# Tuning a minibinder against holo-[acyl-carrier-protein] synthase

The target, holo-[acyl-carrier-protein] synthase from the Terrabacteria group: MILGLGVDIIEIKRVEQALTRRPSLLRRLFTPEEVRYCEARPGSRYAHFAGRFAAKEAVAKALGRSLGWRDVAVQNNELGKPTVVLSGRAREAAEGGSIYLSISHSRDYAVAQAVFWVPEPGQEGLPYADE

The starting 94-residue minibinder: SDDDDDEFLQNLVDKLFDLLDDLEDEARRNRGRRPSERDREAIYDAIRRFRRVSLFLGDDERSRRIRREAIRRLRDIVDNYNDPDVREQFERSL

Predicted starting complex, target first:
């Protein structure tokens, strides 16, 4: 069952301005792997940074918690699809469940959506499904 | 422009402080108790909003005042409840 849903949207220019004004913020918000991914795409790097920022916010909302920025990391699988890697307190908060993530950006905005799903607790004696 | 940047930040600050107003009232009514699940989620939402505001605050004196006031109000809310997890999440946000 779905236990939580989170969505976040932010203007890409806000993330660009923050990172430009305070370059040290880059390493506060993003893992080295996330930084490498975004900087490998220089024409759209701030859209990718903003997408990851929105993802971290959306995941925190879906879990109903306040989480460390780097405890929620975005990686891309072999097909290029973004996935969530949780560590520390974020992993503890999601124990027993799964986070599903989607990220999109336009020219001006990045948006992310997260779903926290868990198996239903204490479902004893499933009906005779194979009959 | 500078006006758009000021409006963006002020909107974030306003949303945080509106939520703090509601939480302060509820915390006073429940002094010493564990927060309800709804209240816990609202406190975590305020902590998330505080962290978001903190990213966009500058280093000027006004920004330092906003940060100090937000921390003071959040700490007071957290101190009214008896919930170690909420306290830890607040402390980690500092």

The site on the target included a hydrophobic patch (Ile10, Leu25, Leu29, Phe53, Trp69), the acidic Asp8 and Glu57, a loop from Gly64 to Gly68, and arginines 14, 21, 22 and 89. The binder lay across it with its second helix, flanked by its first and fourth.

All structures and binding effects here were computed, not measured. Each mutant was compared with the parent, the best design up to then.

## p.Phe8Met, p.Tyr44Phe, p.Arg51Leu and p.Leu57Tyr

Together, these mutations were predicted to diminish binding sharply. In the parent, Tyr44 lay against the target's Gly64 and Arg65, while Arg51 hydrogen-bonded to the backbone of target Leu67, which a leucine side chain cannot do. The mutant had no reliable placement, leaving the cause open.

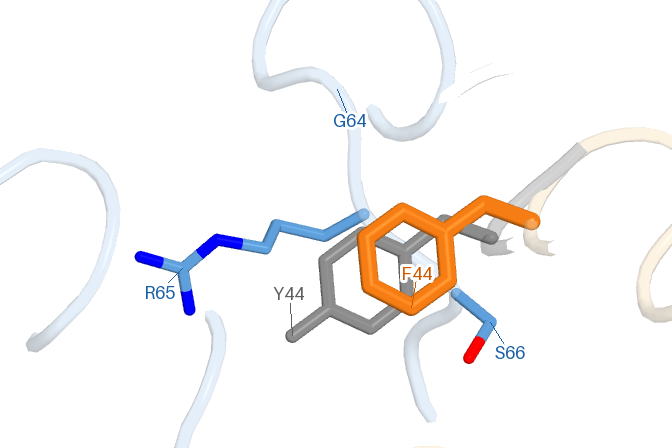
p.Tyr44Phe beside target Gly64, Arg65 and Ser66, with the old side chain gray, the new one orange and target residues blue. These views use one predicted model apiece and draw its polar contacts as dashes; the description keeps to bonds found in a majority of the models.

## p.Tyr44Trp and p.Arg51Glu

Predicted binding fell steeply with this pair. The bulkier Trp44 only grazed the target's loop. Glu51 still touched target Trp69 but lost the bond to the Leu67 backbone, plausibly because a carboxylate has no hydrogen to donate.

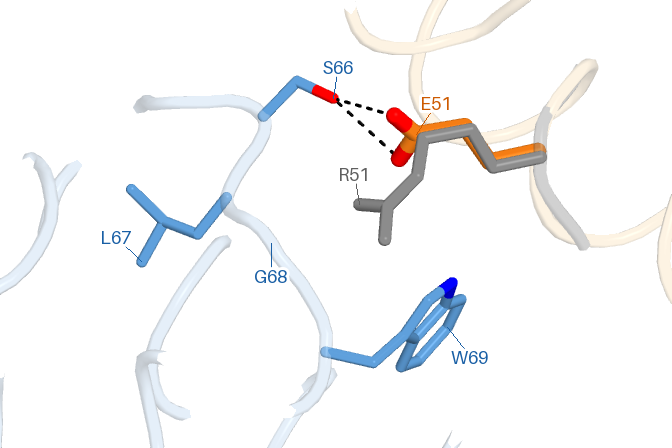
p.Arg51Glu with target Ser66, Leu67, Gly68 and Trp69.

## p.Arg48Gln and p.Arg52Lys

This mutant was also predicted to diminish binding greatly. Gln48 found new hydrogen bonds but left the target's Lys61. Arg52 had bridged target Asp8 and Glu57 and bonded to the Ile9 backbone; of those polar links, Lys52 kept only Asp8. Arginine's broad guanidinium group may be needed to reach them all.

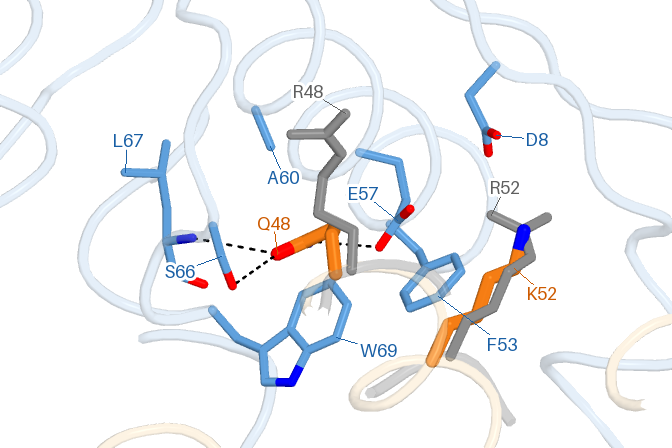
p.Arg48Gln and p.Arg52Lys near target Asp8, Phe53, Glu57 and Ser66.

## p.Phe8Leu, p.Tyr44Phe, p.Ser54His and p.Leu55Glu

A large drop in predicted binding followed, and the complex could not be modelled with confidence. The parent's Leu55 nestled among target Leu25, Leu29, Phe53 and Trp69. Burying a charge there would be costly, making Glu55 one suspect among the four.

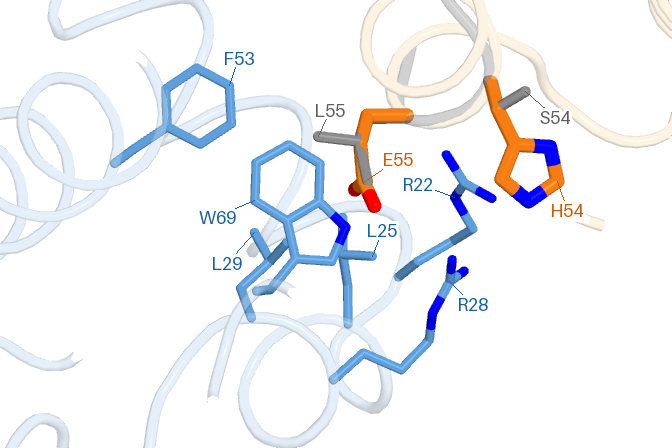
p.Leu55Glu and p.Ser54His, laid onto the parent's pose, near target Arg22, Leu25, Leu29, Phe53 and Trp69.

## p.Ile47Val and p.Arg92Asn

These two were predicted to diminish binding, though less severely. Val47 still touched target Ser66, and Asn92 stayed against target Arg89 while removing a like-charge pairing. Another such pairing appeared, between binder Arg67 and target Arg22, but the contacts offered no clear explanation.

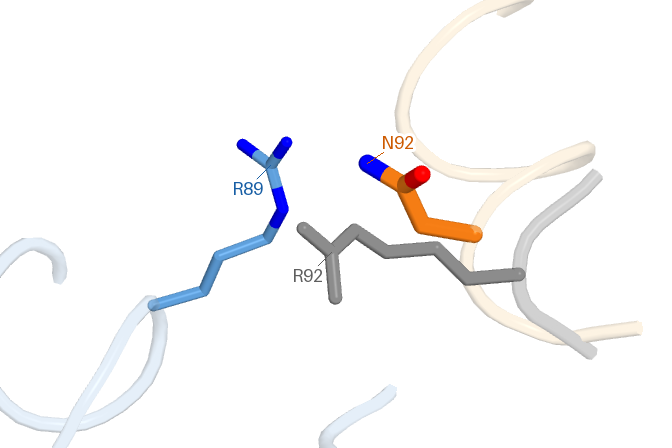
p.Arg92Asn next to target Arg89.

## p.Leu55Lys and p.Gln89Ile

The modelled binding was far weaker, with no trustworthy arrangement of the chains. Binder Gln89 had only brushed target Ser66 and Arg89, so the likelier cause was Lys55, another charge aimed at the hydrophobic patch.

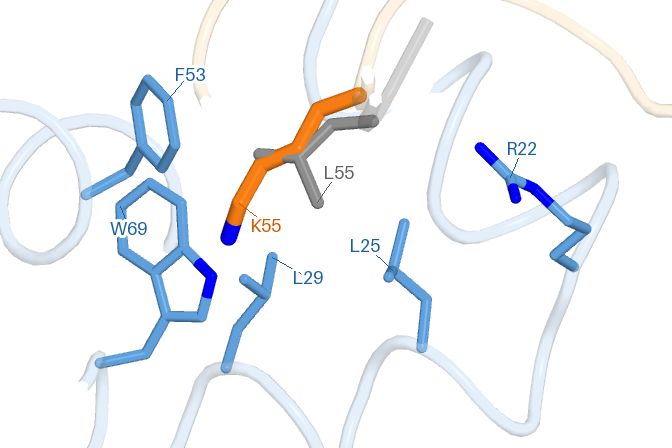
p.Leu55Lys, laid onto the parent's pose, among target Leu25, Leu29, Phe53 and Trp69.

## p.Phe8Tyr and p.Leu55Tyr

Two new tyrosines were predicted to diminish binding heavily. Tyr8 rested on target Arg14, as phenylalanine had. Tyr55 gained target Ala18 but lost Trp69, suggesting that the ring was too large to sit where leucine did.

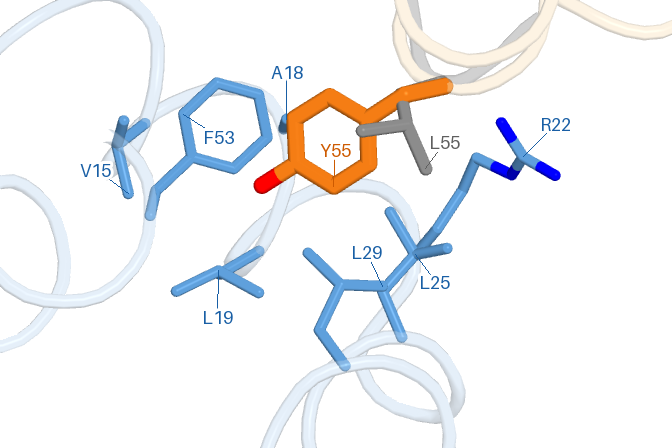
p.Leu55Tyr with target Ala18, Leu25, Leu29 and Phe53.

## p.Arg51Gln and p.Ser54Glu

Here the prediction was a plain loss of binding. Gln51 preserved the bond to the target's Leu67 backbone but no longer reached Trp69. Glu54 formed a salt bridge with target Arg28, yet the pair still fell short, perhaps because exposed salt bridges add little.

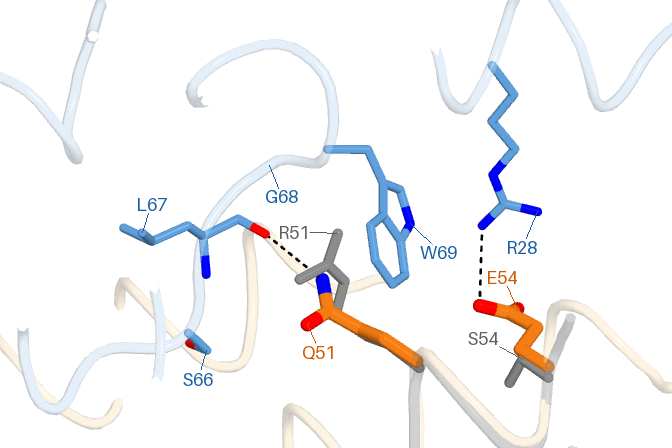
p.Arg51Gln and p.Ser54Glu near target Arg28, Leu67 and Trp69.

## p.Asp5Glu, p.Arg51Lys, p.Phe56Ile and p.Arg92Glu

This set was predicted to diminish binding drastically and gave no dependable pose. The parent's Phe56 had covered target Ile10, Arg14 and Ala18, a surface that a smaller, branched isoleucine might fill poorly, although no mutation could be singled out.

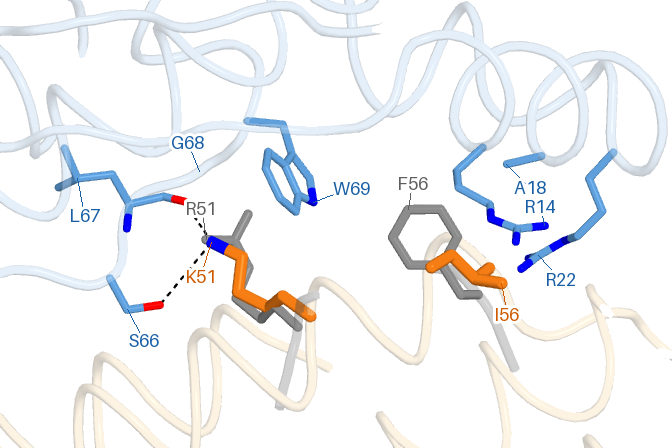
p.Arg51Lys and p.Phe56Ile near target Arg14, Ala18, Leu67 and Trp69.

## p.Val13Ala and p.Leu55Val

This pair was predicted to boost binding and became the new parent. Binder position 13 had no steady target contact before or after. Val55 gave up target Leu25, kept Leu29, Phe53 and Trp69, and made a backbone hydrogen bond to Arg22. A smaller hydrophobic residue may have let the helix settle better, though Ala13 could have contributed indirectly.

Elsewhere, binder Asp4 gained a salt bridge with target Arg14, Phe8 reached target Ile10, and Arg51 switched its hydrogen bond to target Ser66.

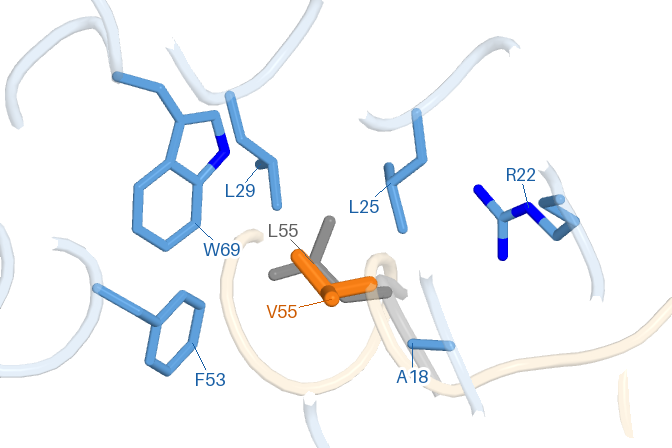
p.Leu55Val among target Arg22, Leu25, Leu29, Phe53 and Trp69.

## p.Phe8Tyr and p.Phe56Glu

Against the new parent, predicted binding dropped sharply. Tyr8 lost target Ile10. Glu56 made a backbone bond to target Arg21 but abandoned the ring's contacts with Arg14, Ala18 and Phe53, probably leaving nonpolar surface uncovered.

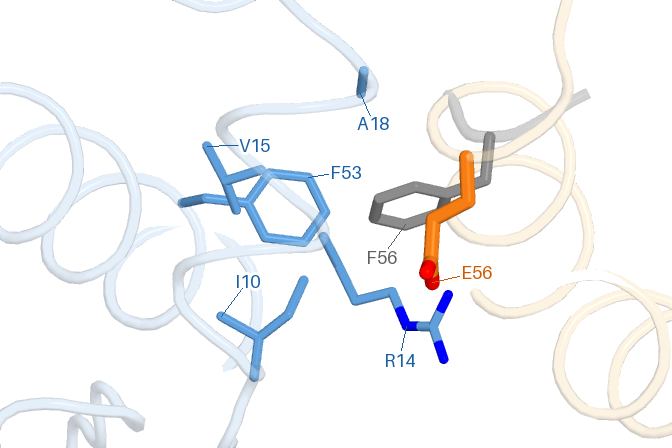
p.Phe56Glu near target Ile10, Arg14, Ala18 and Phe53.

## p.Phe8Tyr and p.Asp76Arg

These mutations left predicted binding about the same, and the parent stayed. Tyr8 again kept target Arg14 without Ile10, while binder position 76 made no lasting contact. Tyr8 thus looked tolerable, pointing to Tyr55 and Glu56 as the trouble in its earlier pairings.

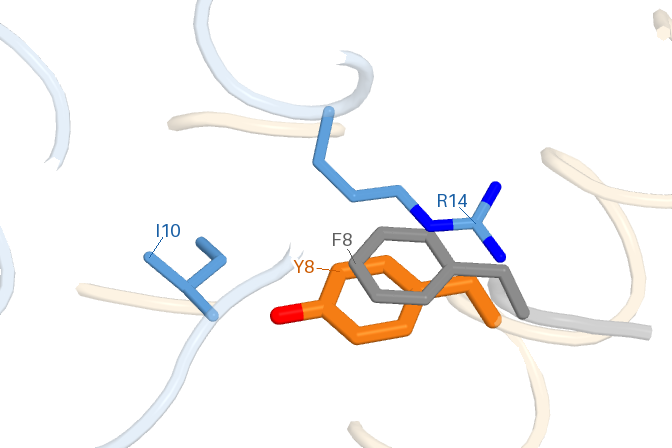
p.Phe8Tyr beside target Ile10 and Arg14.

## p.Phe8Glu and p.Asp85Gln

This combination was predicted to diminish binding substantially. Glu8 formed a salt bridge with target Arg14, but lost Ile10 and sat near the like-charged Glu11, while binder Asp4 lost its own bridge to Arg14. Binder position 85 had no steady contact either way, so replacing the ring with a charge was the likelier cause.

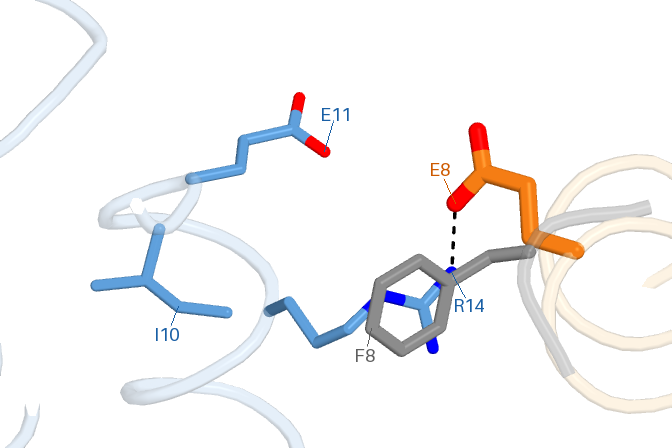
p.Phe8Glu with target Ile10, Glu11 and Arg14.

## p.Arg51Lys and p.Gly58Asp

Predicted binding hardly changed, and neither mutation was kept. Lys51 stayed against target Trp69 and bonded to the Leu67 backbone instead of Ser66, while Asp58 newly touched target Arg21. A long, positive hydrogen-bond donor seemed to suffice at 51.

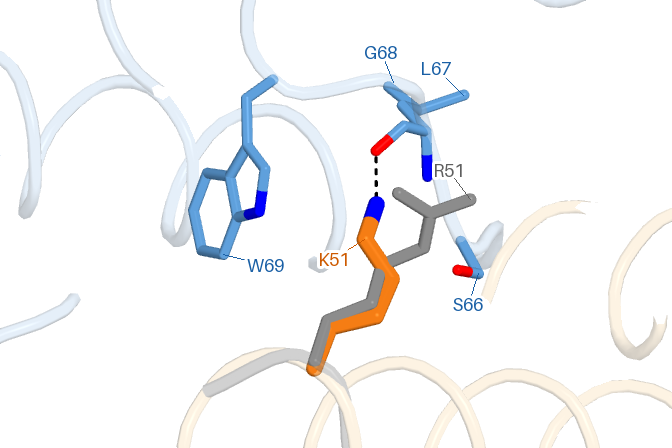
p.Arg51Lys alongside target Ser66, Leu67, Gly68 and Trp69.

## p.Asp5Gln, p.Phe8Glu, p.Ser54Tyr and p.Phe56Asp

The four were predicted to diminish binding severely. Glu8 and Asp56 formed salt bridges with target Arg21 and Arg14 respectively, but both rings' nonpolar contacts vanished. Gln5 lost its hold on target Arg14, and Tyr54 lost the backbone bond to target Arg22. New charge pairs apparently could not make up for these losses.

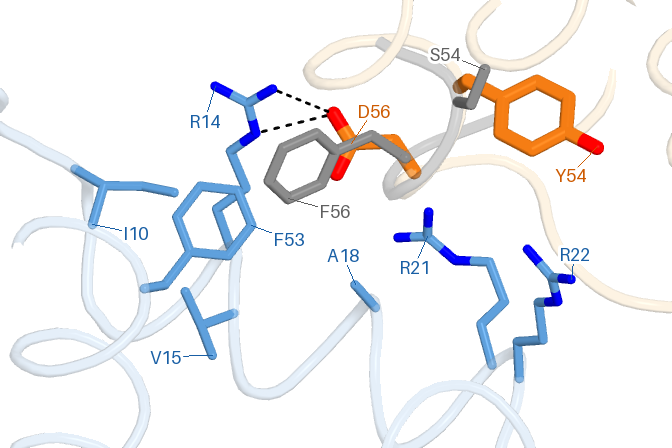
p.Phe56Asp and p.Ser54Tyr near target Arg14, Ala18, Arg21, Arg22 and Phe53.

## p.Phe8Lys and p.Phe56Met

Binding was expected to be much weaker with these two. Lys8 paired with target Glu11 but put a positive charge beside Arg14. Met56 retained target Arg14 and Phe53 yet lost Ala18, so a flexible chain may be a poor substitute for the ring.

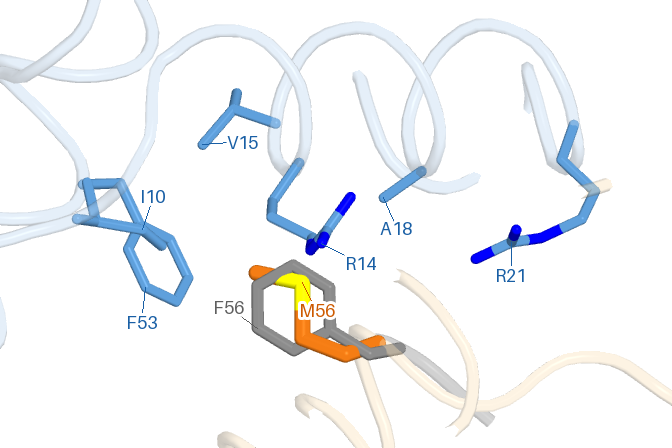
p.Phe56Met near target Arg14, Ala18, Arg21 and Phe53.

## p.Asp5Glu, p.Phe8Tyr, p.Glu41Leu and p.Tyr44Ala

Together these were predicted to boost binding, and all were carried forward. Glu5 traded the salt bridge with target Arg14 for contact with Gln17, while Tyr8 stayed on Arg14. Leu41 settled against target Gly64, which Glu41 had only skimmed, and Ala44 kept target Arg65 but released Gly64.

Binder Asp85 gained a salt bridge with target Arg65. Removing the bulky tyrosine may have made room around that loop, but no mutation could be credited alone.

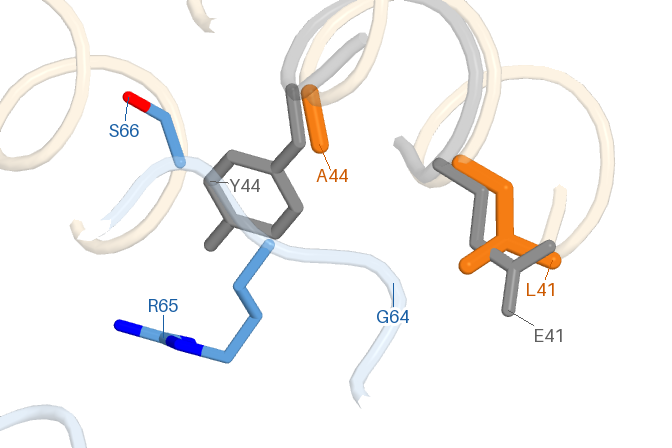
p.Tyr44Ala and p.Glu41Leu along target Gly64, Arg65 and Ser66.

## The final design

The best design carried p.Asp5Glu, p.Phe8Tyr, p.Val13Ala, p.Glu41Leu, p.Tyr44Ala and p.Leu55Val. It was predicted to bind far better than the start, with a confidently modelled interface.

Its sequence: SDDDEDEYLQNLADKLFDLLDDLEDEARRNRGRRPSERDRLAIADAIRRFRRVSVFLGDDERSRRIRREAIRRLRDIVDNYNDPDVREQFERSL

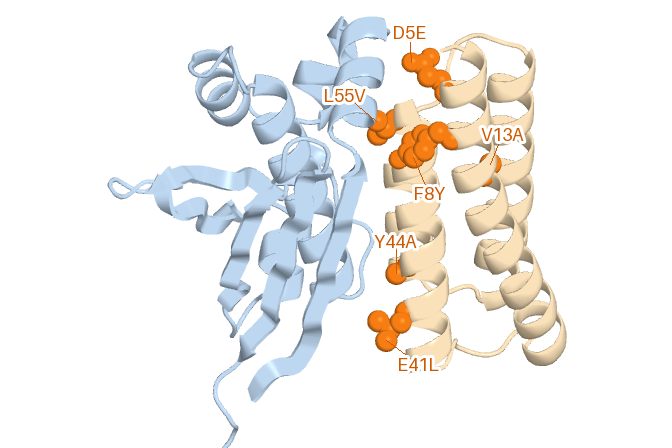
The final complex, with the target pale blue, the binder pale orange and side chains that differ from the start as orange spheres.

## What this target wants

The predictions favored an interface carried by the binder's second helix. Position 55 suited a compact hydrophobic residue, best of all valine, against target Leu29, Phe53 and Trp69. Phe56 covered target Ile10, Arg14, Ala18 and Phe53, and every mutant replacing it fared much worse. Arg48 and Arg52 served the target's acidic residues, both reaching Glu57 and the latter also Asp8, while arginine or lysine at 51 could bond to the target's loop.

At the edges, the models favored phenylalanine or tyrosine at binder position 8, against target Arg14, and Leu41 with a small Ala44 along target Gly64 and Arg65. Binder Asp4, Asp85 and Glu88 paired with the target's positive rim.

The predictions argued against charges at binder positions 8, 55 and 56, large rings at 55, and giving up nonpolar contact for a salt bridge. Since every mutant combined mutations, these preferences remain inferences.